The target, a TfoX N-terminal domain-containing protein from Micromonosporaceae: MPSRKVSTPQWEQLLAAVQDLHPEVTSGAMFGMPCAKAGGKAFMGSFDGGAVFKLDEPTRGQALSLAGSELFDPSGGRPMREWIVVGVHHQDRWITFAQAALDKVRPA

The starting nanobody (VHH): QVQLVESGGGLVQAGGSLRLSCAASGSISIILLMGWYRQAPGKQRDFLAVILLSGITFYADSVKGRFTISRDNAKNTAYLQMNSLKVEDTAVYYCAAIARRRPSSAYWGQGTQVTVSS

Modelled complex:
């Protein structure tokens, strides 16, 4: 099976916009998945042609309500309930989820 | 395409208040978020506040409780109410916006100077 954890042009564009707005954000990897980090904590990543975001309510519910969104389950076992995969057909929404995810991991 | 113009900067005494405005004009699609940033000489640009189209807001810890972001969607304008200003708030303040048509590329204003004297 091809890897579901690859960078895409759409992911790279999202990462660039987030870094332009928030220079402290760095790129990295989480279990082989390209991701963005703040303060060493991953908050979004490139998965399955889409993007995955670590979200709290109410934004988690908003992300899940979008058609084709799903809980992040990279191993096919137990889904990670805070992480929502949002497909590329909703990429115009990604920046808003990225901002919310960044706020969740930014130090208080 | 889209132009952002900040206004409302100036000189203010410590403890005072200022209200910044950022008006977006041009070929505007829906604006997904608007935010405020600042840069002091010799420092990196700092995030201050952002407001989403939904009205949800996020703030940097350094300004929580003192600064309030708001937006008027009909006017494509964001505001930053800055209270209890400190000398450390002295910087050029920039507005940024993300439009739905170009969701991966921010538009930036030219900046407005805020100087806080004690």
């Amino acid at each position: 099976m091809p890897s579901r954890k690859v960078s895409t042009p759409q992911w790279e564009q999202l990462l660039a916009a987030v870094q332009d707005l928030h220079p402290e954000v760095t790129s990295g990897a989480m279990f082989g998945m390209p991701c963005a980090k703040a303060g060493g904590k991953a908050f979004m990543g490139s998965f399955d042609g889409g993007a995955v975001f670590k979200l709290d309510e109410p934004t988690r519910g908003q992300a899940l309500s979008l058609a084709g969104s799903e809980l992040f389950d990279p191993s096919g076992g137990r889904p990670m309930r805070e992480w929502i995969v949002v497909g590329v057909h909703h990429q115009d929404r990604w920046i808003t989820f990225a901002q919310a995810a960044l706020d969740k991991v930014r130090p208080a | 395409q889209v132009q952002l113009v900040e206004s409302g900067g100036g000189l203010v005494q410590a403890g005072g208040s200022l209200r910044l405005s950022c008006a977006a004009s041009g070929s505007i699609s829906i604006i997904l978020l608007m935010g405020w940033y600042r840069q002091a000489p010799g420092k990196q640009r700092d995030f201050l506040a952002v407001i989403l189209l939904s009205g949800i807001t996020f703030y940097a810890d350094s300004v929580k409780g003192r600064f309030t972001i708001s937006r008027d969607n009909a006017k494509n304008t964001a505001y930053l109410q800055m209270n209890s200003l400190k000398v450390e708030d002295t910087a050029v303040y920039y507005c940024a916006a993300i439009a739905r048509r170009r969701p991966s590329s921010a538009y930036w204003g030219q900046g407005t100077q805020v100087t806080v004297s004690s």

The site was a mostly helical face of the target, centered on Gln13 to His22 and Asp92 to Arg106. In the starting model, the binder's Leu32 and Leu33 (CDR1) lay against target Ile95, while CDR2 covered target Thr96, Gln99, Ala100 and Asp103. CDR3 reached target Gln13, Leu21, Asp92 and Ile95, and the framework residues Tyr37, Arg45, Phe47 and Trp108 gathered around target Asp20 to His22. Numbering runs sequentially along each chain and follows no antibody scheme. All structures and effects were computed, and none was measured by experiment.

I98N/S104A rendered the binder far less sticky toward the target in the prediction. In CDR3, Ile98 had rested on target Leu21 and Ile95, and Ser104 on target Gln13. The variant had no reliable pose, so its new contacts could not be read. A polar amide between those greasy side chains was a plausible cause, but the two substitutions were not separated.

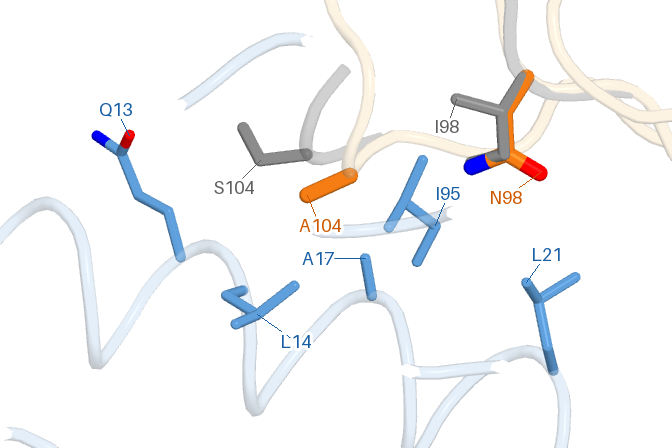
I98N/S104A laid onto the earlier pose near target Gln13, Leu21 and Ile95, with old side chains gray, new ones orange and target residues blue. Here and below, any dashes link polar atoms that lie close in one sampled model; only those that persist from model to model count as bonds in the text.

Y59M/R100Y, checked in silico against the starting design, looked like a downgrade. The binder's Tyr59 (CDR2) had only grazed target Asp103, whereas its Arg100 (CDR3) had formed a salt bridge with target Asp92. Tyrosine cannot supply that positive charge, which may explain why the model no longer settled on a pose, although Met59 could have contributed.

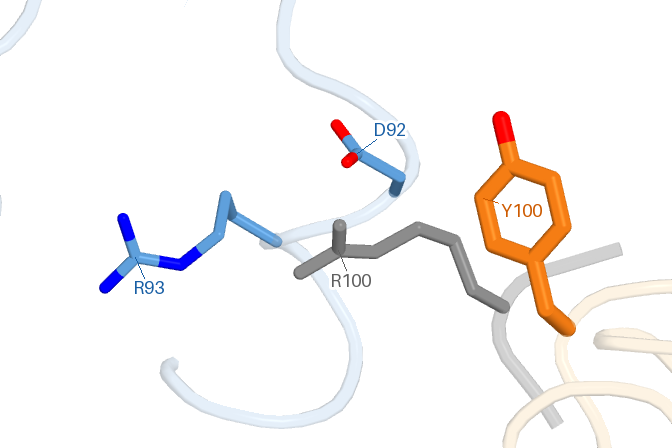
R100Y beside target Asp92 and Arg93.

L52I/P103G pushed predicted binding sharply downward. Leu52 in CDR2 had leaned on target Thr96, and Pro103 in CDR3 on target Asp92. No dependable complex emerged. Exchanging rigid proline for flexible glycine may have loosened the loop, and isoleucine branches closer to the backbone than leucine, but neither substitution could be blamed individually.

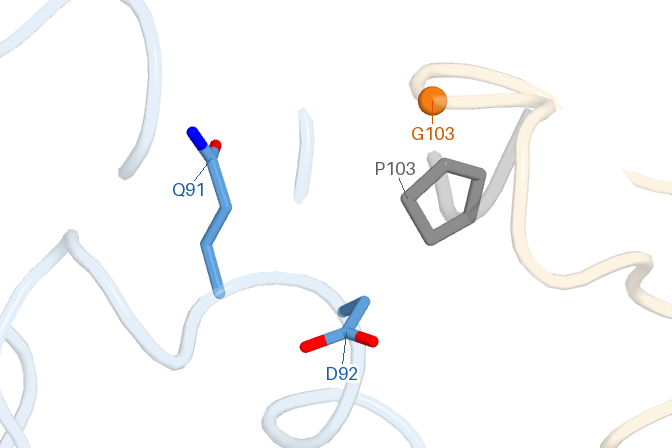
P103G laid onto the earlier pose, beside target Gln91 and Asp92.

A106N left the binder much less sticky in the model. Ala106 in CDR3 had only brushed target Asp20 and Leu21, yet this substitution alone left the pose uncertain. The methyl group probably sat in a tight space that could not take a larger, polar side chain.

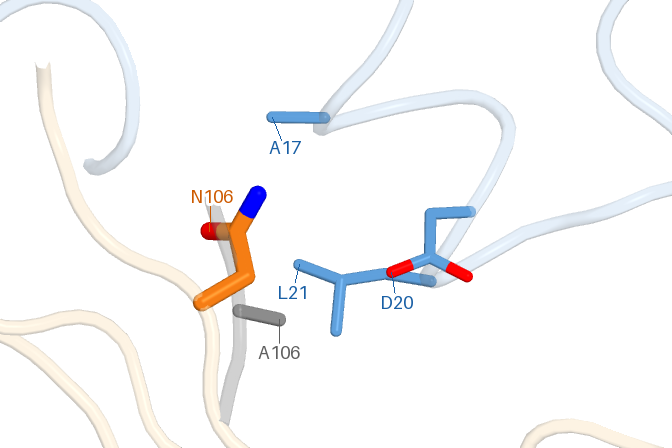
A106N laid onto the earlier pose, near target Ala17, Asp20 and Leu21.

R100N looked like a major downgrade in silico. It removed the binder's salt bridge to target Asp92, this time with no accompanying change, and no trustworthy pose remained. Asparagine is short and neutral. Taken with the tyrosine variant, this suggested that the acidic target residue needed a long, positive partner.

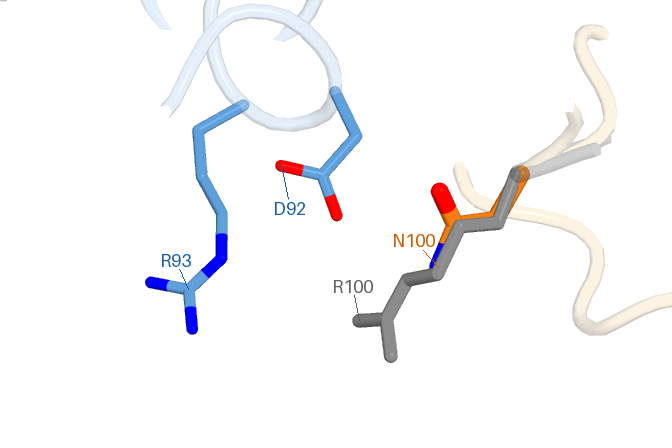
R100N laid onto the earlier pose, beside target Asp92 and Arg93.

F58A moved computed binding downward. The ring of Phe58 in CDR2 had spread across target Gln99, Ala100 and Asp103, and with alanine the binder could not be placed with confidence. A methyl group presumably covered too little of that helix surface.

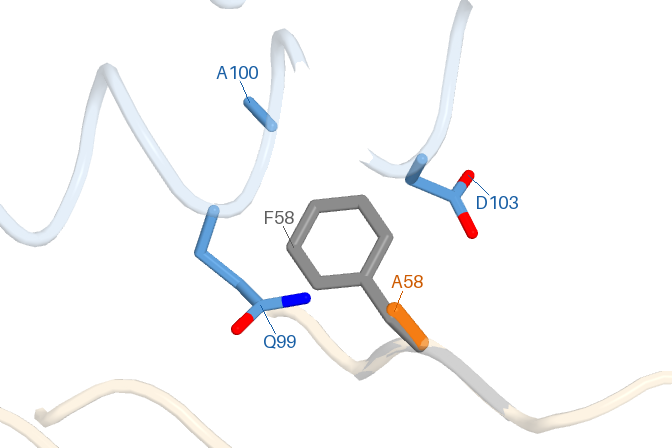
F58A laid onto the earlier pose, facing target Gln99, Ala100 and Asp103.

L32F/F58D was predicted to make the binder far less sticky, and it gave no credible pose. It put a bulky ring where Leu32 had met target Ile95, and replaced Phe58 with a carboxylate near target Asp103. Lost packing and repulsion between the acids were likely costs, though the share owed to Phe32 was unknown. The starting sequence remained the best design so far.

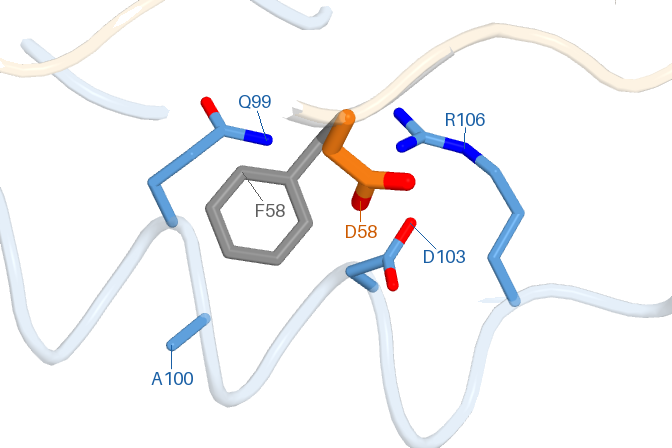
F58D laid onto the earlier pose, near target Gln99, Ala100, Asp103 and Arg106.

S54G/I56L came out of the calculation as an upgrade. In CDR2, Ile56 had just skimmed target Gln62, whereas Leu56 settled against target Pro58. Position 54 had no consistent contact as either serine or glycine. Leucine's shape may have suited this edge of the site, or glycine may have eased the turn of the loop. Both substitutions were carried forward.

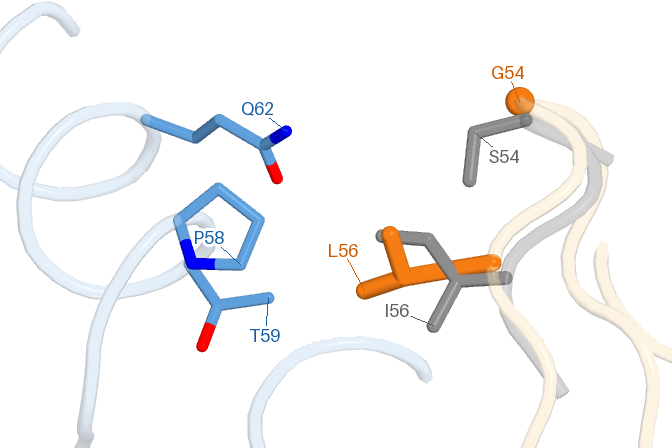
S54G/I56L near target Pro58, Thr59 and Gln62.

L32I/A106K drove predicted binding far below that of the new best design. The binder's Leu32 had been resting on target Ile95 and its Ala106 on target Leu21, and the variant had no convincing pose. A long, charged lysine in place of alanine fitted the crowding suspected with A106N, although Ile32 was not tested alone.

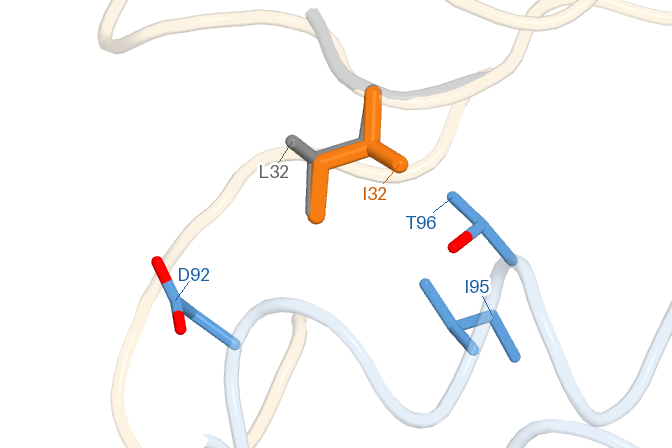
L32I laid onto the earlier pose, near target Asp92, Ile95 and Thr96.

R102N made the modelled binder stickier and was kept. Neither arginine nor asparagine held a lasting contact with the target from this CDR3 position, so the contacts did not explain the gain.

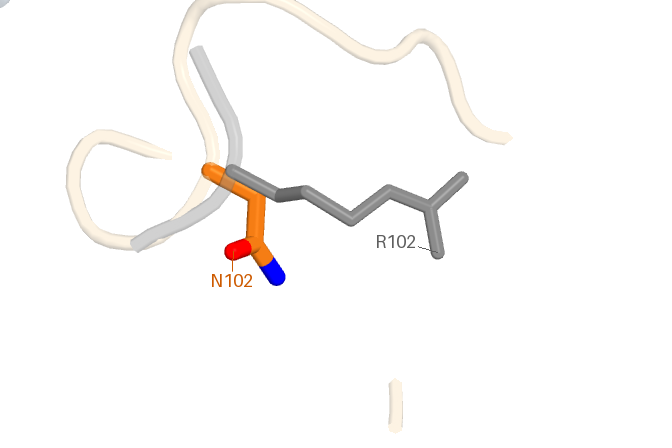
R102N, with no target residue close enough to be drawn.

L33W/A106H looked like a severe downgrade in silico. Leu33 in CDR1 had lightly touched target Leu21 and Ile95, and Ala106 in CDR3 had lain against the same leucine. With both enlarged, the pose became unreliable. Either ring could have overfilled this hydrophobic patch, and every larger residue tried at binder position 106 had now accompanied a steep predicted loss.

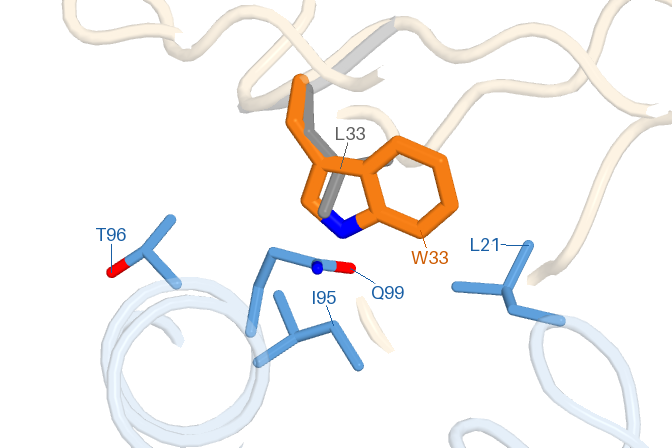
L33W laid onto the earlier pose, near target Leu21, Ile95, Thr96 and Gln99.

L56T pushed computed binding downward. In the best design so far, the binder's Leu56 made only glancing contact with target Pro58 and Thr59, and threonine kept no regular contact at all. The shorter, more polar side chain apparently failed to reach, suggesting that even light hydrophobic contact was useful here.

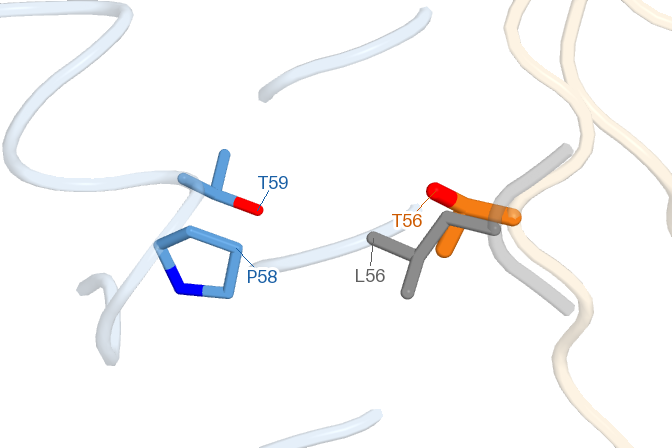
L56T near target Pro58 and Thr59.

L52D rendered the binder stickier in the prediction and was carried forward. Leu52 had by then been lying against target Gln99. Asp52 instead formed a salt bridge with target Arg93 and a hydrogen bond with target Thr96, and the pose shifted. The binder's Leu32 now met target Asp92, its Phe47 met Gln99, and its Leu56 met Arg93. In exchange, framework Gln44 left target Pro23, and framework Arg45 lost its salt bridge and backbone hydrogen bond to target Asp20. Pairing a carboxylate with an arginine and a hydroxyl, along with the new packing, evidently outweighed those losses.

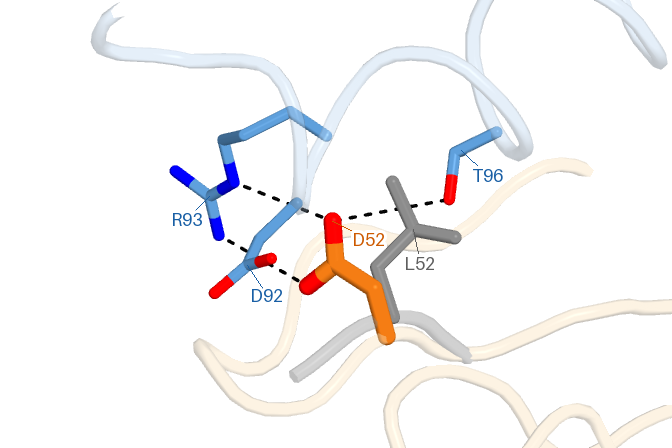
L52D with the old binder laid onto the new pose, beside target Asp92, Arg93 and Thr96.

G55N/F58L looked like a wash in silico and was not kept. In CDR2, Gly55 had grazed target Arg93, while Asn55 found no steady partner. Leu58 still covered target Gln99 and Ala100 but no longer Asp103. The binder's Phe47 picked up target His22 and Asp103, and its Arg45 regained the hydrogen bond to the Asp20 backbone. However, its Leu56 came away from target Arg93 and Phe97, and its Pro103 from Gln13. The exchanges seemed to cancel, implying that position 58 needed hydrophobic bulk more than an aromatic ring.

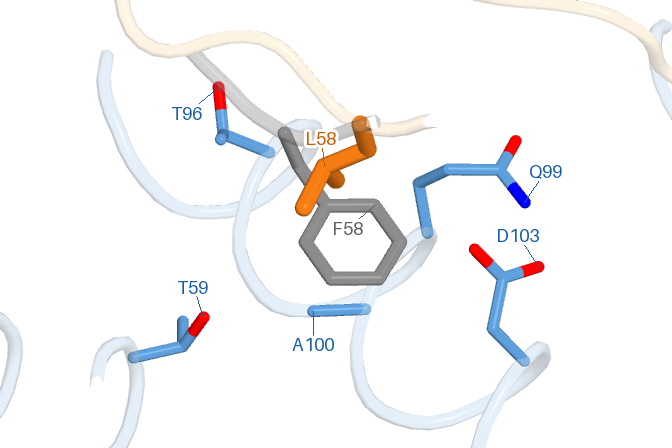
F58L near target Thr96, Gln99, Ala100 and Asp103.

S104N left predicted binding essentially where it was, so serine stayed. In the shifted pose, this CDR3 residue made a backbone-to-backbone hydrogen bond with target Ala17, and asparagine preserved it. A bond between main chains can be largely indifferent to the side chain, which probably explained the tolerance.

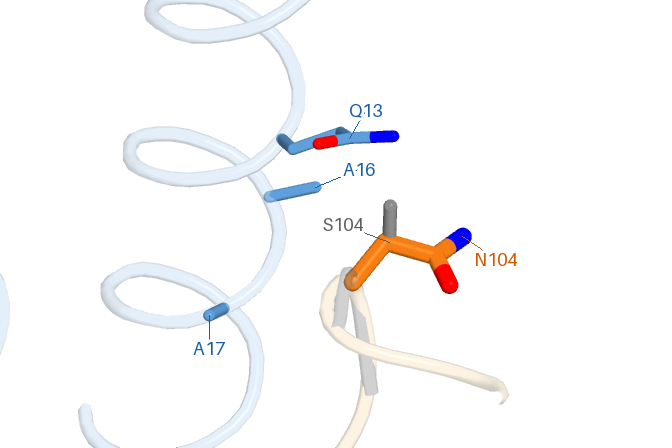
S104N near target Gln13, Ala16 and Ala17.

L32R/S105R made the binder stickier by computation and became the best design so far. Arg32 in CDR1 kept leucine's packing against target Asp92 and added a salt bridge. Arg105 in CDR3 only skimmed target Asp20, as serine had. Packing also appeared between binder Val50 and target Thr96, binder Asp52 and target Arg93, and binder Ile98 and target Ala17. The extra positive charge at Asp92 was the most visible explanation, but neither arginine was tested alone.

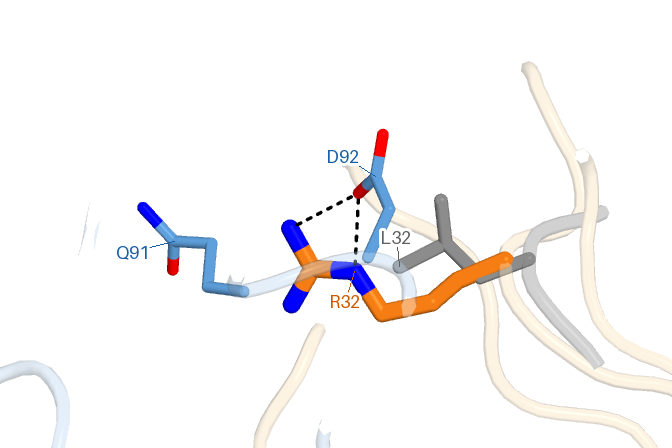
L32R beside target Gln91 and Asp92.

S104H looked like neither an upgrade nor a downgrade in silico and was set aside. Histidine retained the main-chain hydrogen bond to target Ala17 and added packing on target Gln13, while the binder's Arg32 reached target Gln91. These additions to polar, probably exposed surface seemed to be worth little.

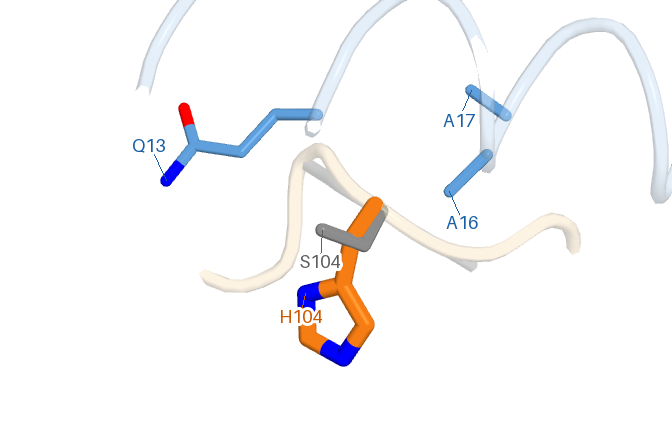
S104H near target Gln13, Ala16 and Ala17.

G54F/F58Y moved modelled binding nowhere and was not adopted. Where Gly54 had scarcely reached target Arg93, Phe54 lay against both Asp92 and Arg93. Tyr58 kept phenylalanine's contacts and added a hydrogen bond to target Asp103. Meanwhile, the binder's Asp52 lost its hydrogen bond to target Thr96, and both Asp52 and Leu56 lost their packing on Arg93. The new ring at position 54 may have displaced its neighbors, trading existing contacts for new ones.

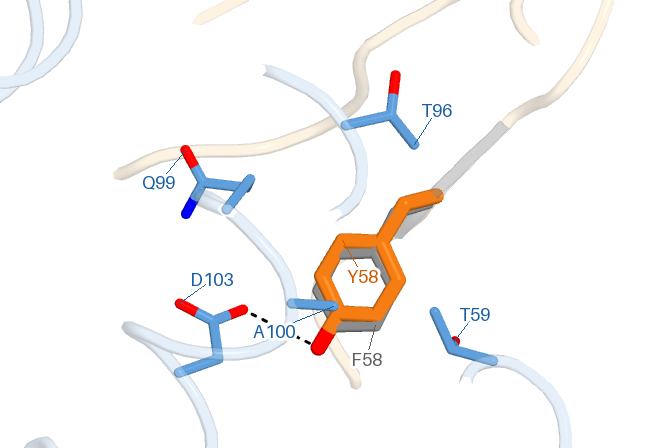
F58Y near target Thr96, Gln99, Ala100 and Asp103.

S104N, now on the design carrying Arg32 and Arg105, again left the binder no more or less sticky in the prediction. Asparagine held the backbone bond to target Ala17 and gained contact with target Gln13, but the binder's Ile98 slipped off Ala17 and its Ala106 off target Asp20. With no apparent net benefit, serine was retained.

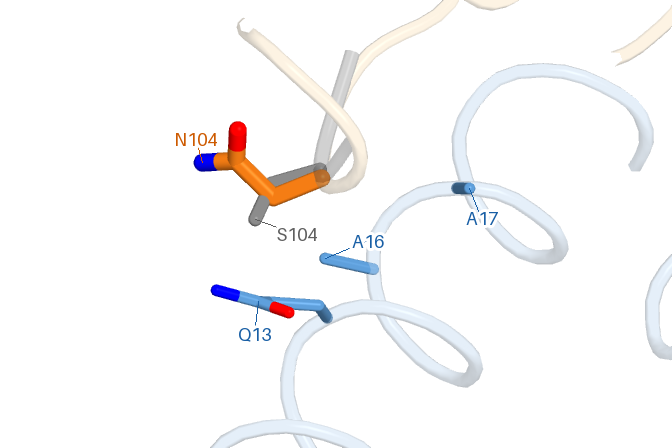
S104N near target Gln13, Ala16 and Ala17.

The best design overall carried L32R/L52D/S54G/I56L/R102N/S105R. It had a confidently modelled interface and was predicted to bind far better than the starting nanobody.

Its sequence: QVQLVESGGGLVQAGGSLRLSCAASGSISIIRLMGWYRQAPGKQRDFLAVIDLGGLTFYADSVKGRFTISRDNAKNTAYLQMNSLKVEDTAVYYCAAIARRNPSRAYWGQGTQVTVSS

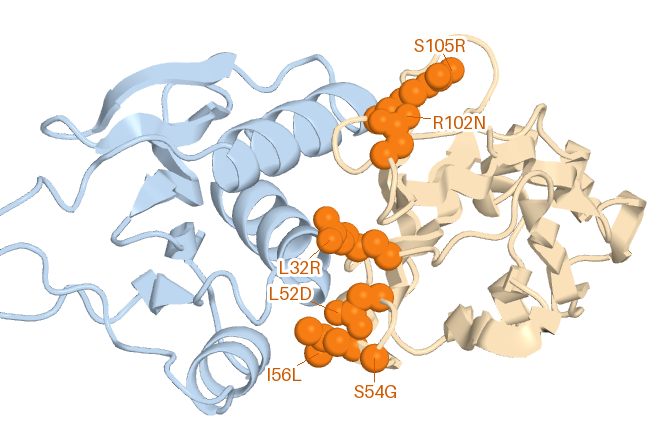
The whole final complex, with the target pale blue, the binder pale orange and the side chains that differ from the start as orange spheres.

The predictions favored a binder that matched the neighboring charges of target Asp92 and Arg93. Binder Arg100 and Arg32 both paired with Asp92, while binder Asp52 paired with Arg93 and hydrogen-bonded to Thr96. The case for Arg100 and Asp52 rested on single substitutions, whereas Arg32 arrived together with Arg105.

Around those charges, the models favored hydrophobic side chains of suitable size. Binder Leu33 and Ile98 covered target Ile95, and Ile98, Ala106, Tyr37 and Trp108 surrounded target Leu21. Position 106 did best as a small alanine, with its backbone hydrogen-bonded to target Asp20. Leucine suited position 56, where it finally lay against target Gln62, Arg93, Thr96 and Phe97. Position 58 needed a large side chain over target Gln99 and Ala100, with phenylalanine retained and leucine or tyrosine tolerated in paired substitutions. Position 104 bound target Ala17 through its backbone and accepted serine, asparagine or histidine. Asn102 was also favored, for no visible reason.

The changes to avoid, on these predictions, were removing the charge at binder position 100, enlarging 106, shortening 56 to threonine and shrinking 58 to alanine. An acid at 58, a polar residue at 98, tryptophan at 33 and glycine at 103 were also suspect, though each appeared only alongside another substitution.